Side-chain replacements in a minibinder against holo-[acyl-carrier-protein] synthase

The starting design is a 73-residue minibinder that lays its second and third helices across the strands of its target, bacterial holo-[acyl-carrier-protein] synthase. All structures and outcomes here are computed predictions, not laboratory measurements.

Target sequence: MSETIERTYPITEGPTPILPSLGIDMVEVDRISKHLRDDHFLNRIFTENERYECEGRAKPEECFAARWAAKEAMAKALGTGIGKYLNFKDVEVINIPGKGPCIRMHGHFAQFPMLTKLSLTHTRTTGAAVVMVFPGSDDER

Starting design: NEERDSFLDGLIPPEVIQGLADILAKAFEALLRDYFKDNPGISPAQQREIIRQLKAFVQAYADRRKAIVAAAQ

The predicted pose of the binder on its target:
């Protein structure tokens, strides 16, 4: 007998998203400016892909602030905040050529079919994001 | 100088809050129009309501954020 066959058990439950939902946040650039050389700080919040994207820009701190705002906005849309069920890196901002920035989910919420729309903007001092999350497609019916 | 530095951290000026809110709402409305084109099951009445809710949501956030700045003075 094998007690390692765990596919017969249900996945551990956690919060289920209530959709459609909205989230918005604004993050001051200065929260990041003093940490641009702090790998520990940045790696706790941003994925390798996000760091690669932002660190290639003339003003990385503005890029990071907008992405932090997107993560917070998504956390608000999901209703959990950043915490037990949703880490900063579970919300990844990716750039899709021709479509601009989008959200890729990891962790607990990646198991739910969701269609996420994201808008980002920033000034010299502030990053901002709004997110709307819809249920996944059901056009197979 | 020093009082300005310590107390201005974390406070976004109200005009910046409102300006960014307006930009986000306008940009997101354009995204929603593209989304509606790809989702014909969403009626025109539902489309208008979704846009109205977005604009109201963004403005309510902007108002709350501006109130926090006002209370800190």
């Amino acid at each position: 007998m094998s007690e390692t066959i765990e596919r017969t058990y249900p996945i551990t439950e956690g919060p289920t998203p209530i959709l459609p939902s909205l989230g918005i946040d604004m993050v001051e650039v200065d929260r990041i400016s003093k940490h641009l050389r702090d790998d520990h700080f940045l790696n706790r919040i941003f994925t390798e892909n996000e760091r690669y994207e932002c660190e290639g820009r003339a003003k990385p701190e503005e890029c990071f602030a907008a992405r932090w705002a997107a993560k917070e906005a998504m956390a608000k849309a999901l209703g959990t905040g950043i915490g037990k069920y949703l880490n900063f890196k579970d919300v990844e901002v990716i750039n899709i050529p021709g479509k601009g920035p989008c959200i890729r989910m990891h962790g607990h919420f990646a198991q739910f079919p969701m269609l996420t729309k994201l808008s980002l903007t920033h000034t010299r001092t502030t990053g901002a994001a709004v997110v709307m999350v819809f249920p996944g497609s059901d056009d197979e019916r | 100088n020093e009082e300005r530095d310590s107390f201005l951290d974390g406070l976004i000026p109200p005009e910046v809050i409102q300006g960014l809110a307006d930009i986000l709402a306008k940009a997101f409305e354009a995204l929603l129009r593209d989304y509606f084109k790809d989702n014909p099951g969403i009626s025109p009445a539902q489309q208008r309501e979704i846009i109205r809710q977005l604009k109201a949501f963004v403005q309510a956030y902007a108002d709350r954020r501006k109130a926090i700045v006002a209370a800190a003075q």

Along binder helix 2, L20, L24, F28, L32 and Y35 cover a largely nonpolar stretch that includes target M26, A128, V130, M132 and F134. Helix 3 lies over target L22 to M26, and a binder loop hydrogen-bonds to target E28. Each trial alters the template, meaning the best design so far. Residues are the binder's unless marked as the target's.

1. What happens when D9N, F28E and Y35I are made together? Loop residue D9 has no steady partner, while in helix 2, F28 covers target K117 to S119 and V130 to M132, and Y35 meets target L115, K117 and F134. Predicted binding is far weaker, with no reliable pose. Burying a charge at 28 is a plausible cause, though the replacements cannot be separated.

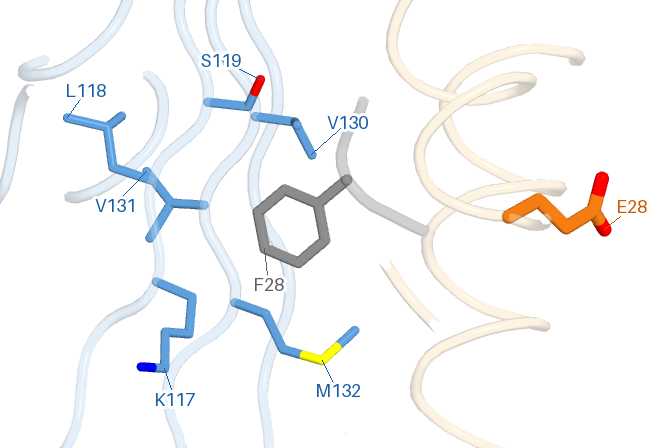
F28E overlaid on the earlier pose, with the old side chain gray, the new one orange, and target residues including K117, V130 and M132 blue. In every panel, a dashed line is a polar contact in that particular model; the text counts only contacts that most of the models share.

2. How does Y35E fare alone, putting an acid where the ring meets target L115, K117 and F134? It is a far poorer predicted binder and cannot be placed confidently. Any attraction to the lysine apparently fails to repay the lost ring packing.

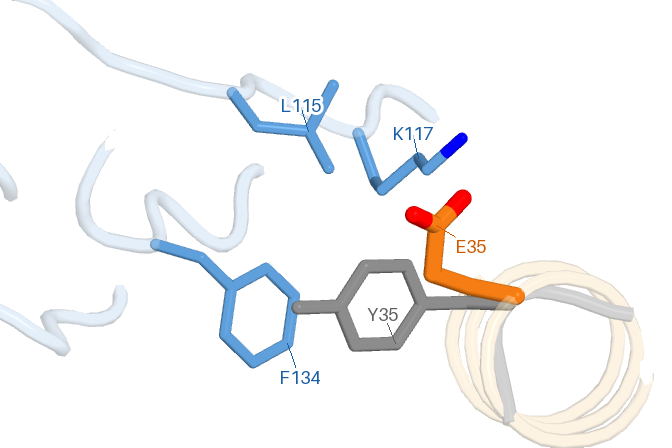
Y35E overlaid on the earlier pose, beside target L115, K117 and F134.

3. What about Y35N, a neutral amide facing those same target residues? Predicted affinity decreases sharply, again without a dependable pose. Since charged and neutral replacements both suffer, tyrosine's broad ring is probably what matters.

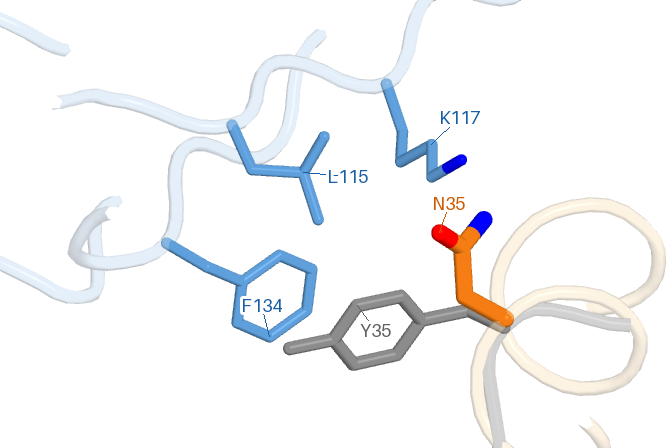
Y35N overlaid on the earlier pose, near target L115, K117 and F134.

4. What do I12W, L24Y and F57V do together? Loop residue I12 touches target M26, E28 and T126; L24 sits against target I24, S119, T121 and A128 to V130; F57, in helix 3, covers target L22 to I24. The calculation strongly disfavors the set and settles on no pose. Tyrosine may be too large for the enclosed site at 24, but any of the three could contribute.

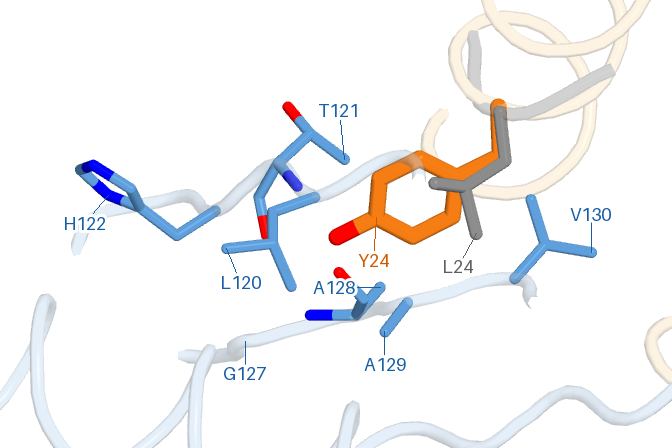
L24Y overlaid on the earlier pose, among target T121, A128, A129 and V130.

5. How does F57R change things, exchanging the ring over target L22 to I24 for a long, charged chain? Predicted binding is much stronger, and this becomes the template. R57 rests on target L22 and hydrogen-bonds to its backbone, and L54 now reaches that leucine too. Arginine likely suits this spot by combining a nonpolar stem with a tip that can meet backbone or water.

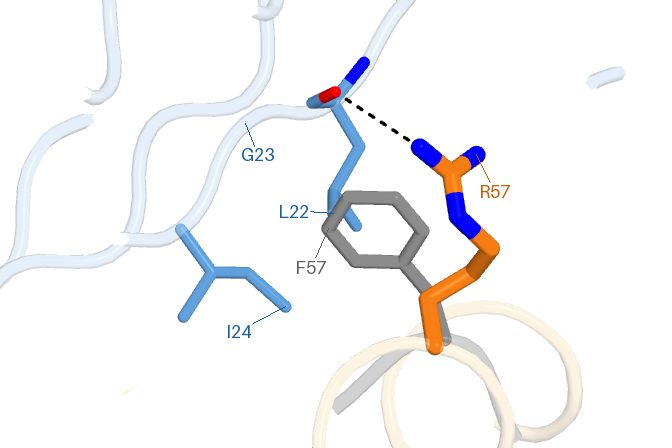
F57R beside target L22, G23 and I24.

6. What follows from A27N, I50M and L54G? In helix 2, A27 grazes target S119; in helix 3, I50 leans on target M132, and L54 on target L22 and M132. Predicted affinity increases, and all three enter the template. N27 hydrogen-bonds to target S119, M50 and G54 make only glancing contact, F28 gains target L22, and D34 forms a salt bridge with target K117. The polar bonds or extra room around F28 could be responsible.

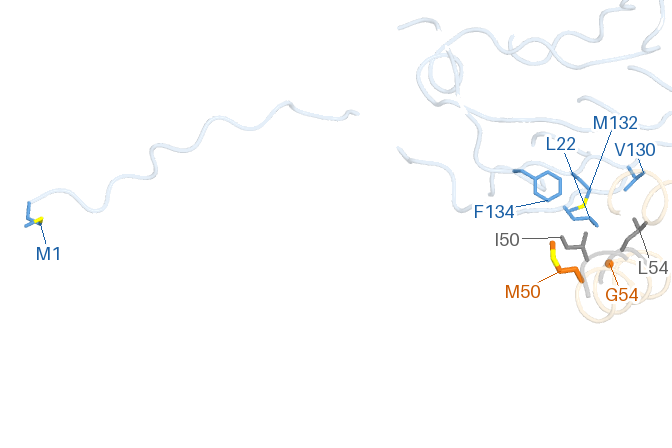
I50M and L54G with target L22, V130, M132 and F134.

7. What if G54L restores leucine where glycine just brushes target L22? This variant is predicted to bind more weakly. L54 only skims target L22 and V130, while F28 leaves target L22 and N27 loses its hydrogen bond. The leucine and F28 may compete for space.

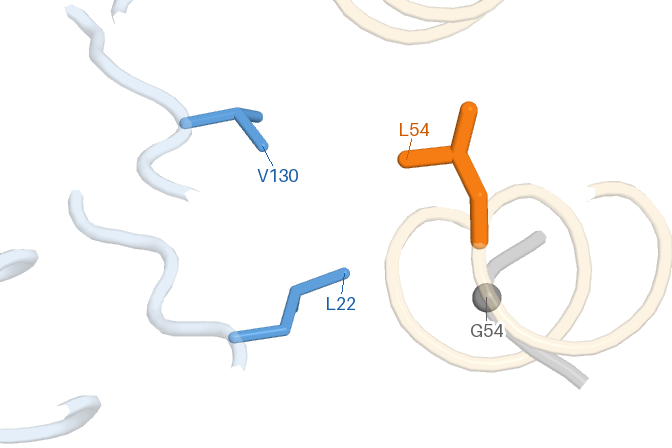
G54L near target L22 and V130.

8. How does the template respond to I17Q, F28A and Y35A along helix 2? I17 touches target M26, F28 target L22, V130 and M132, and Y35 target L115 and F134. Predicted binding is much weaker, and no trustworthy pose emerges. Removing so much nonpolar surface probably undermines the helix's seating.

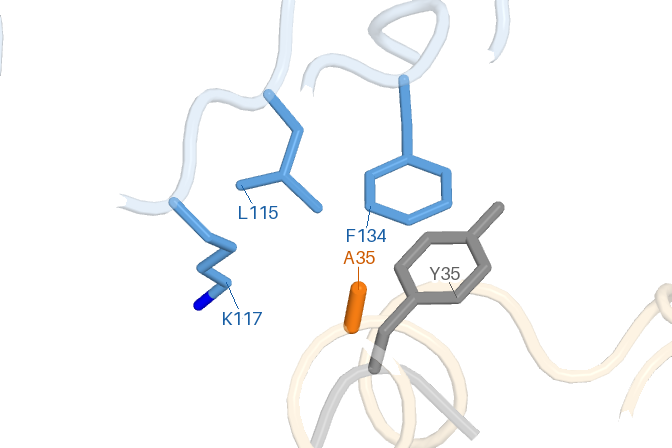
Y35A with target L115, K117 and F134.

9. What comes of I17S, I23S and L24M in the same helix? I17 contacts target M26, I23 target T121, and L24 target A128 to V130. The result is a far poorer predicted binder. The pose moves, S17 loses steady contact, S23 scarcely reaches target T121, and M24 lies on target M26, A128 and V130. The serines are likely too small and polar to stand in for isoleucine, though methionine may share the blame.

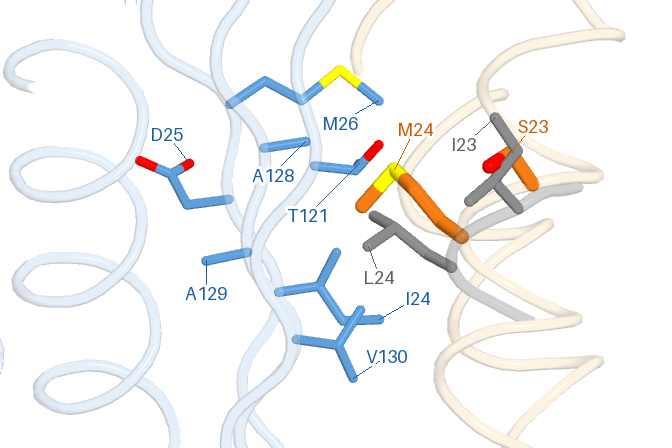
L24M and I23S with target M26, T121, A128 and V130.

10. Where do I12N and Y61F lead? I12 rests on target E28 and T126, while Y61, in helix 3, covers target I24 to M26 and hydrogen-bonds to target D25 and the target M26 backbone. Predicted affinity is about unchanged, so the template stays. N12 has no lasting contact, and F61 keeps only the packing. The pose shifts and N1 forms a backbone hydrogen bond with target L120, perhaps offsetting the losses.

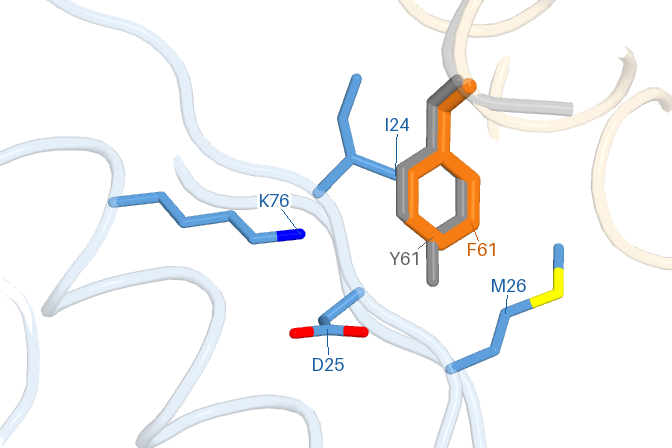
Y61F with target I24, D25, M26 and K76.

11. What happens when F28V accompanies G54L? F28 sits on target L22, V130 and M132, and G54 hardly meets target L22. The pair makes a better predicted binder and is carried forward. V28 retains target V130 and M132, L54 settles on target P20, L31 gains target M132, and Q46 gains target P17. Because G54L alone is disfavored, valine makes the difference here, probably by leaving room for the leucine.

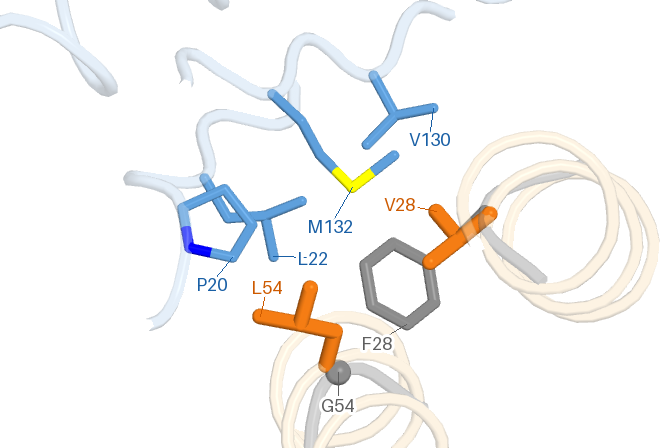
F28V and G54L, with the old binder overlaid on the new pose, near target P20, L22, V130 and M132.

12. How do L20Y and E49R fare? L20 nestles among target M26, H122, T123, T126 and A128, whereas E49, in helix 3, has no steady target partner. Predicted affinity decreases greatly. Y20 hydrogen-bonds to target T123 and T126, but the binder shifts, and I23 and L24 both lose target T121. R49 stays unengaged, so the ring's bulk is the likelier cause.

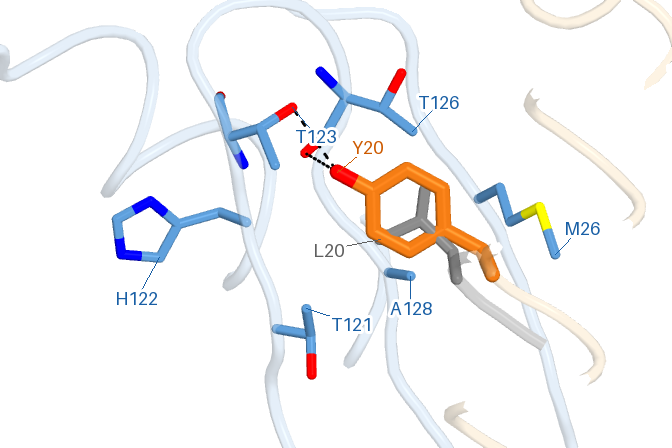
L20Y among target M26, T121, T123, T126 and A128.

13. What does Y61F do alone, removing the hydroxyl that bonds to the target M26 backbone? Predicted binding is weaker. F61 still covers target I24 to M26, and R65 gains a salt bridge to target D25, but Q46 and M50 lose target P17. The hydroxyl seems to help position helix 3, a role that the rearrangement in trial 10 may mask.

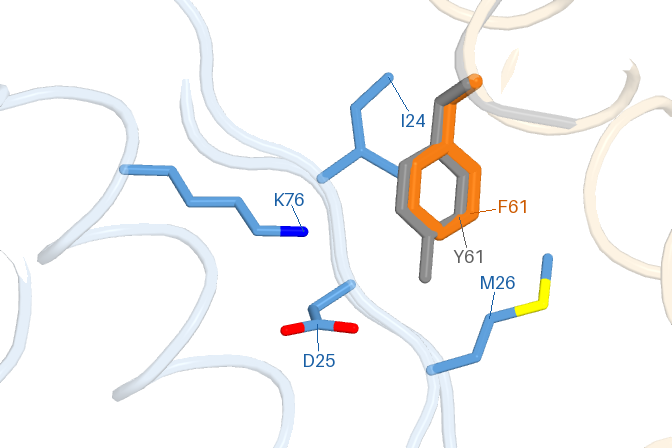
Y61F beside target I24, D25 and M26.

14. And if Y61F comes with R57K and A72R, all in helix 3? In this template R57 lies on target L22 without its earlier hydrogen bond, and A72 has no stable contact. The calculation rates the variant about equal, and the template is retained. K57 keeps target L22, F61 packs without bonding, R72 finds no partner, and R65 again pairs with target D25. The contacts do not explain what offsets Y61F.

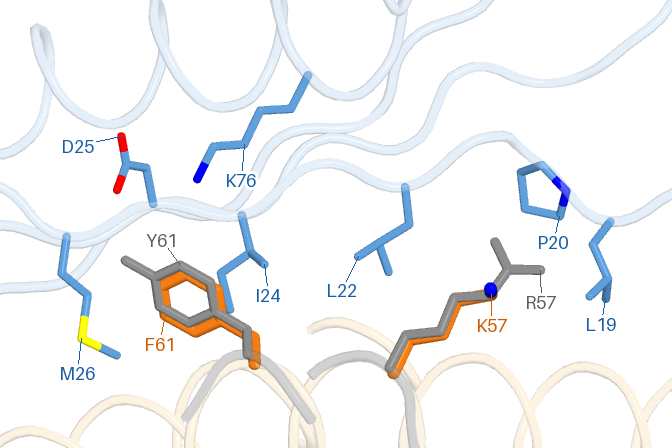
Y61F and R57K with target L22, I24, D25 and M26.

15. What is the effect of L20R and E49L, one in the hollow by target M26, T123 and A128, the other without a steady contact? The variant is predicted to bind more weakly. R20 keeps much of the packing and hydrogen-bonds to target T121, and L49 remains free, but V28 loses target M132, and Q46 and M50 lose target P17. As with tyrosine, a larger, more polar residue at 20 may unsettle distant packing.

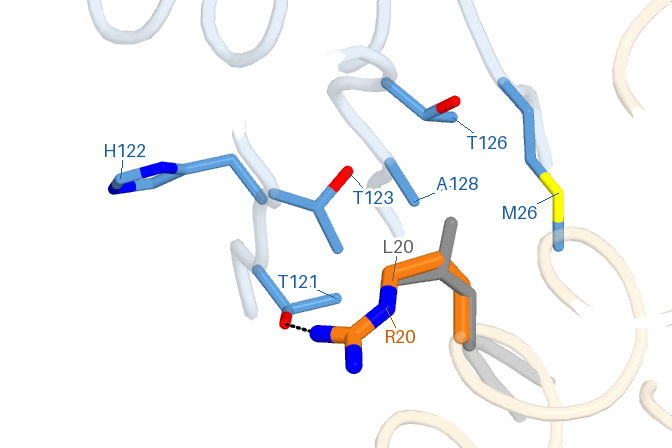
L20R among target M26, T121, T123 and A128.

16. What about A21T, R57A and V58Y? A21, in helix 2, grazes target M26, while R57 and V58 rest on target L22 and I24 respectively. This combination is strongly disfavored by the calculation. T21 and A57 make only faint contact, Y58 spans target L22 and I24, and in the shifted pose M50 loses target P17 and L19. Shrinking 57 while enlarging 58 may tilt helix 3 off that target loop.

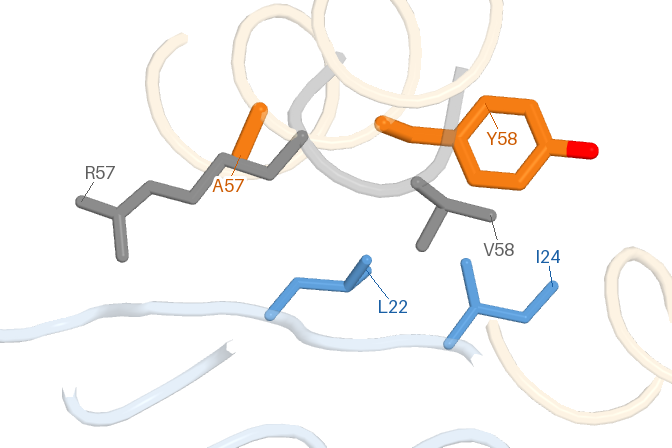
V58Y and R57A, with the old binder overlaid on the new pose, beside target L22 and I24.

17. How do L24R and R65K turn out? L24 contacts target T121, A129 and V130, and R65, in helix 3, hydrogen-bonds to the target M26 backbone. Predicted binding is far weaker, and the binder's placement is uncertain. A charge in the enclosed site at 24 is the likelier cause, although R65K is never tested alone.

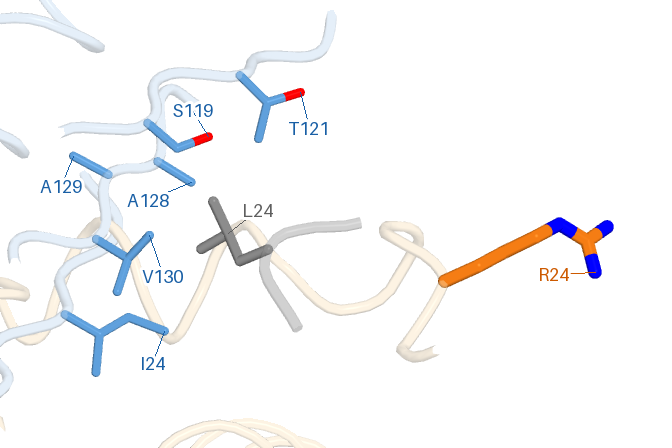
L24R overlaid on the earlier pose, near target T121, A128, A129 and V130.

The best design is the template from trial 11, a far better predicted binder than the start, with a confidently modelled interface. It carries A27N, F28V, I50M and F57R, with position 54 back at leucine.

Final design: NEERDSFLDGLIPPEVIQGLADILAKNVEALLRDYFKDNPGISPAQQREMIRQLKARVQAYADRRKAIVAAAQ

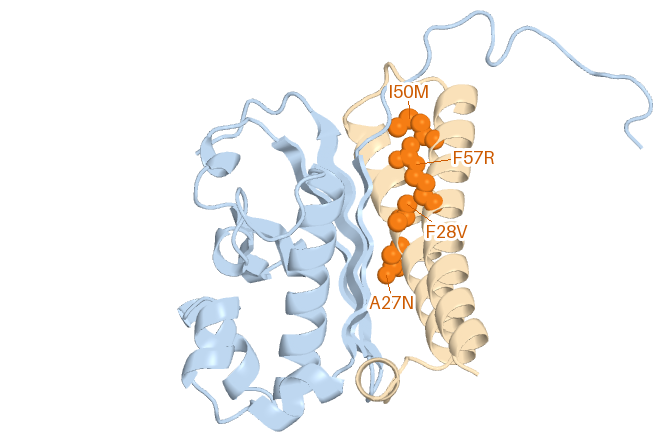
The final complex, with the target pale blue, the binder pale orange, and side chains that differ from the start as orange spheres.

Against this target, the predictions favor a largely nonpolar helix 2 face on the strands: leucines at 20 and 24, isoleucines at 17 and 23, and tyrosine at 35 against target L115 and F134. N27 adds a hydrogen bond to target S119, though its separate value is untested. Positions 28 and 54 are best chosen together, with valine and leucine the preferred pair.

On helix 3, the predictions favor arginine over phenylalanine at 57, where lysine may also serve, and tyrosine at 61 to bond with the target M26 backbone. They disfavor short polar residues at 35, along with combinations that put bulky or charged side chains at 20 or 24, strip nonpolar surface from helix 2, or shrink 57 while enlarging 58.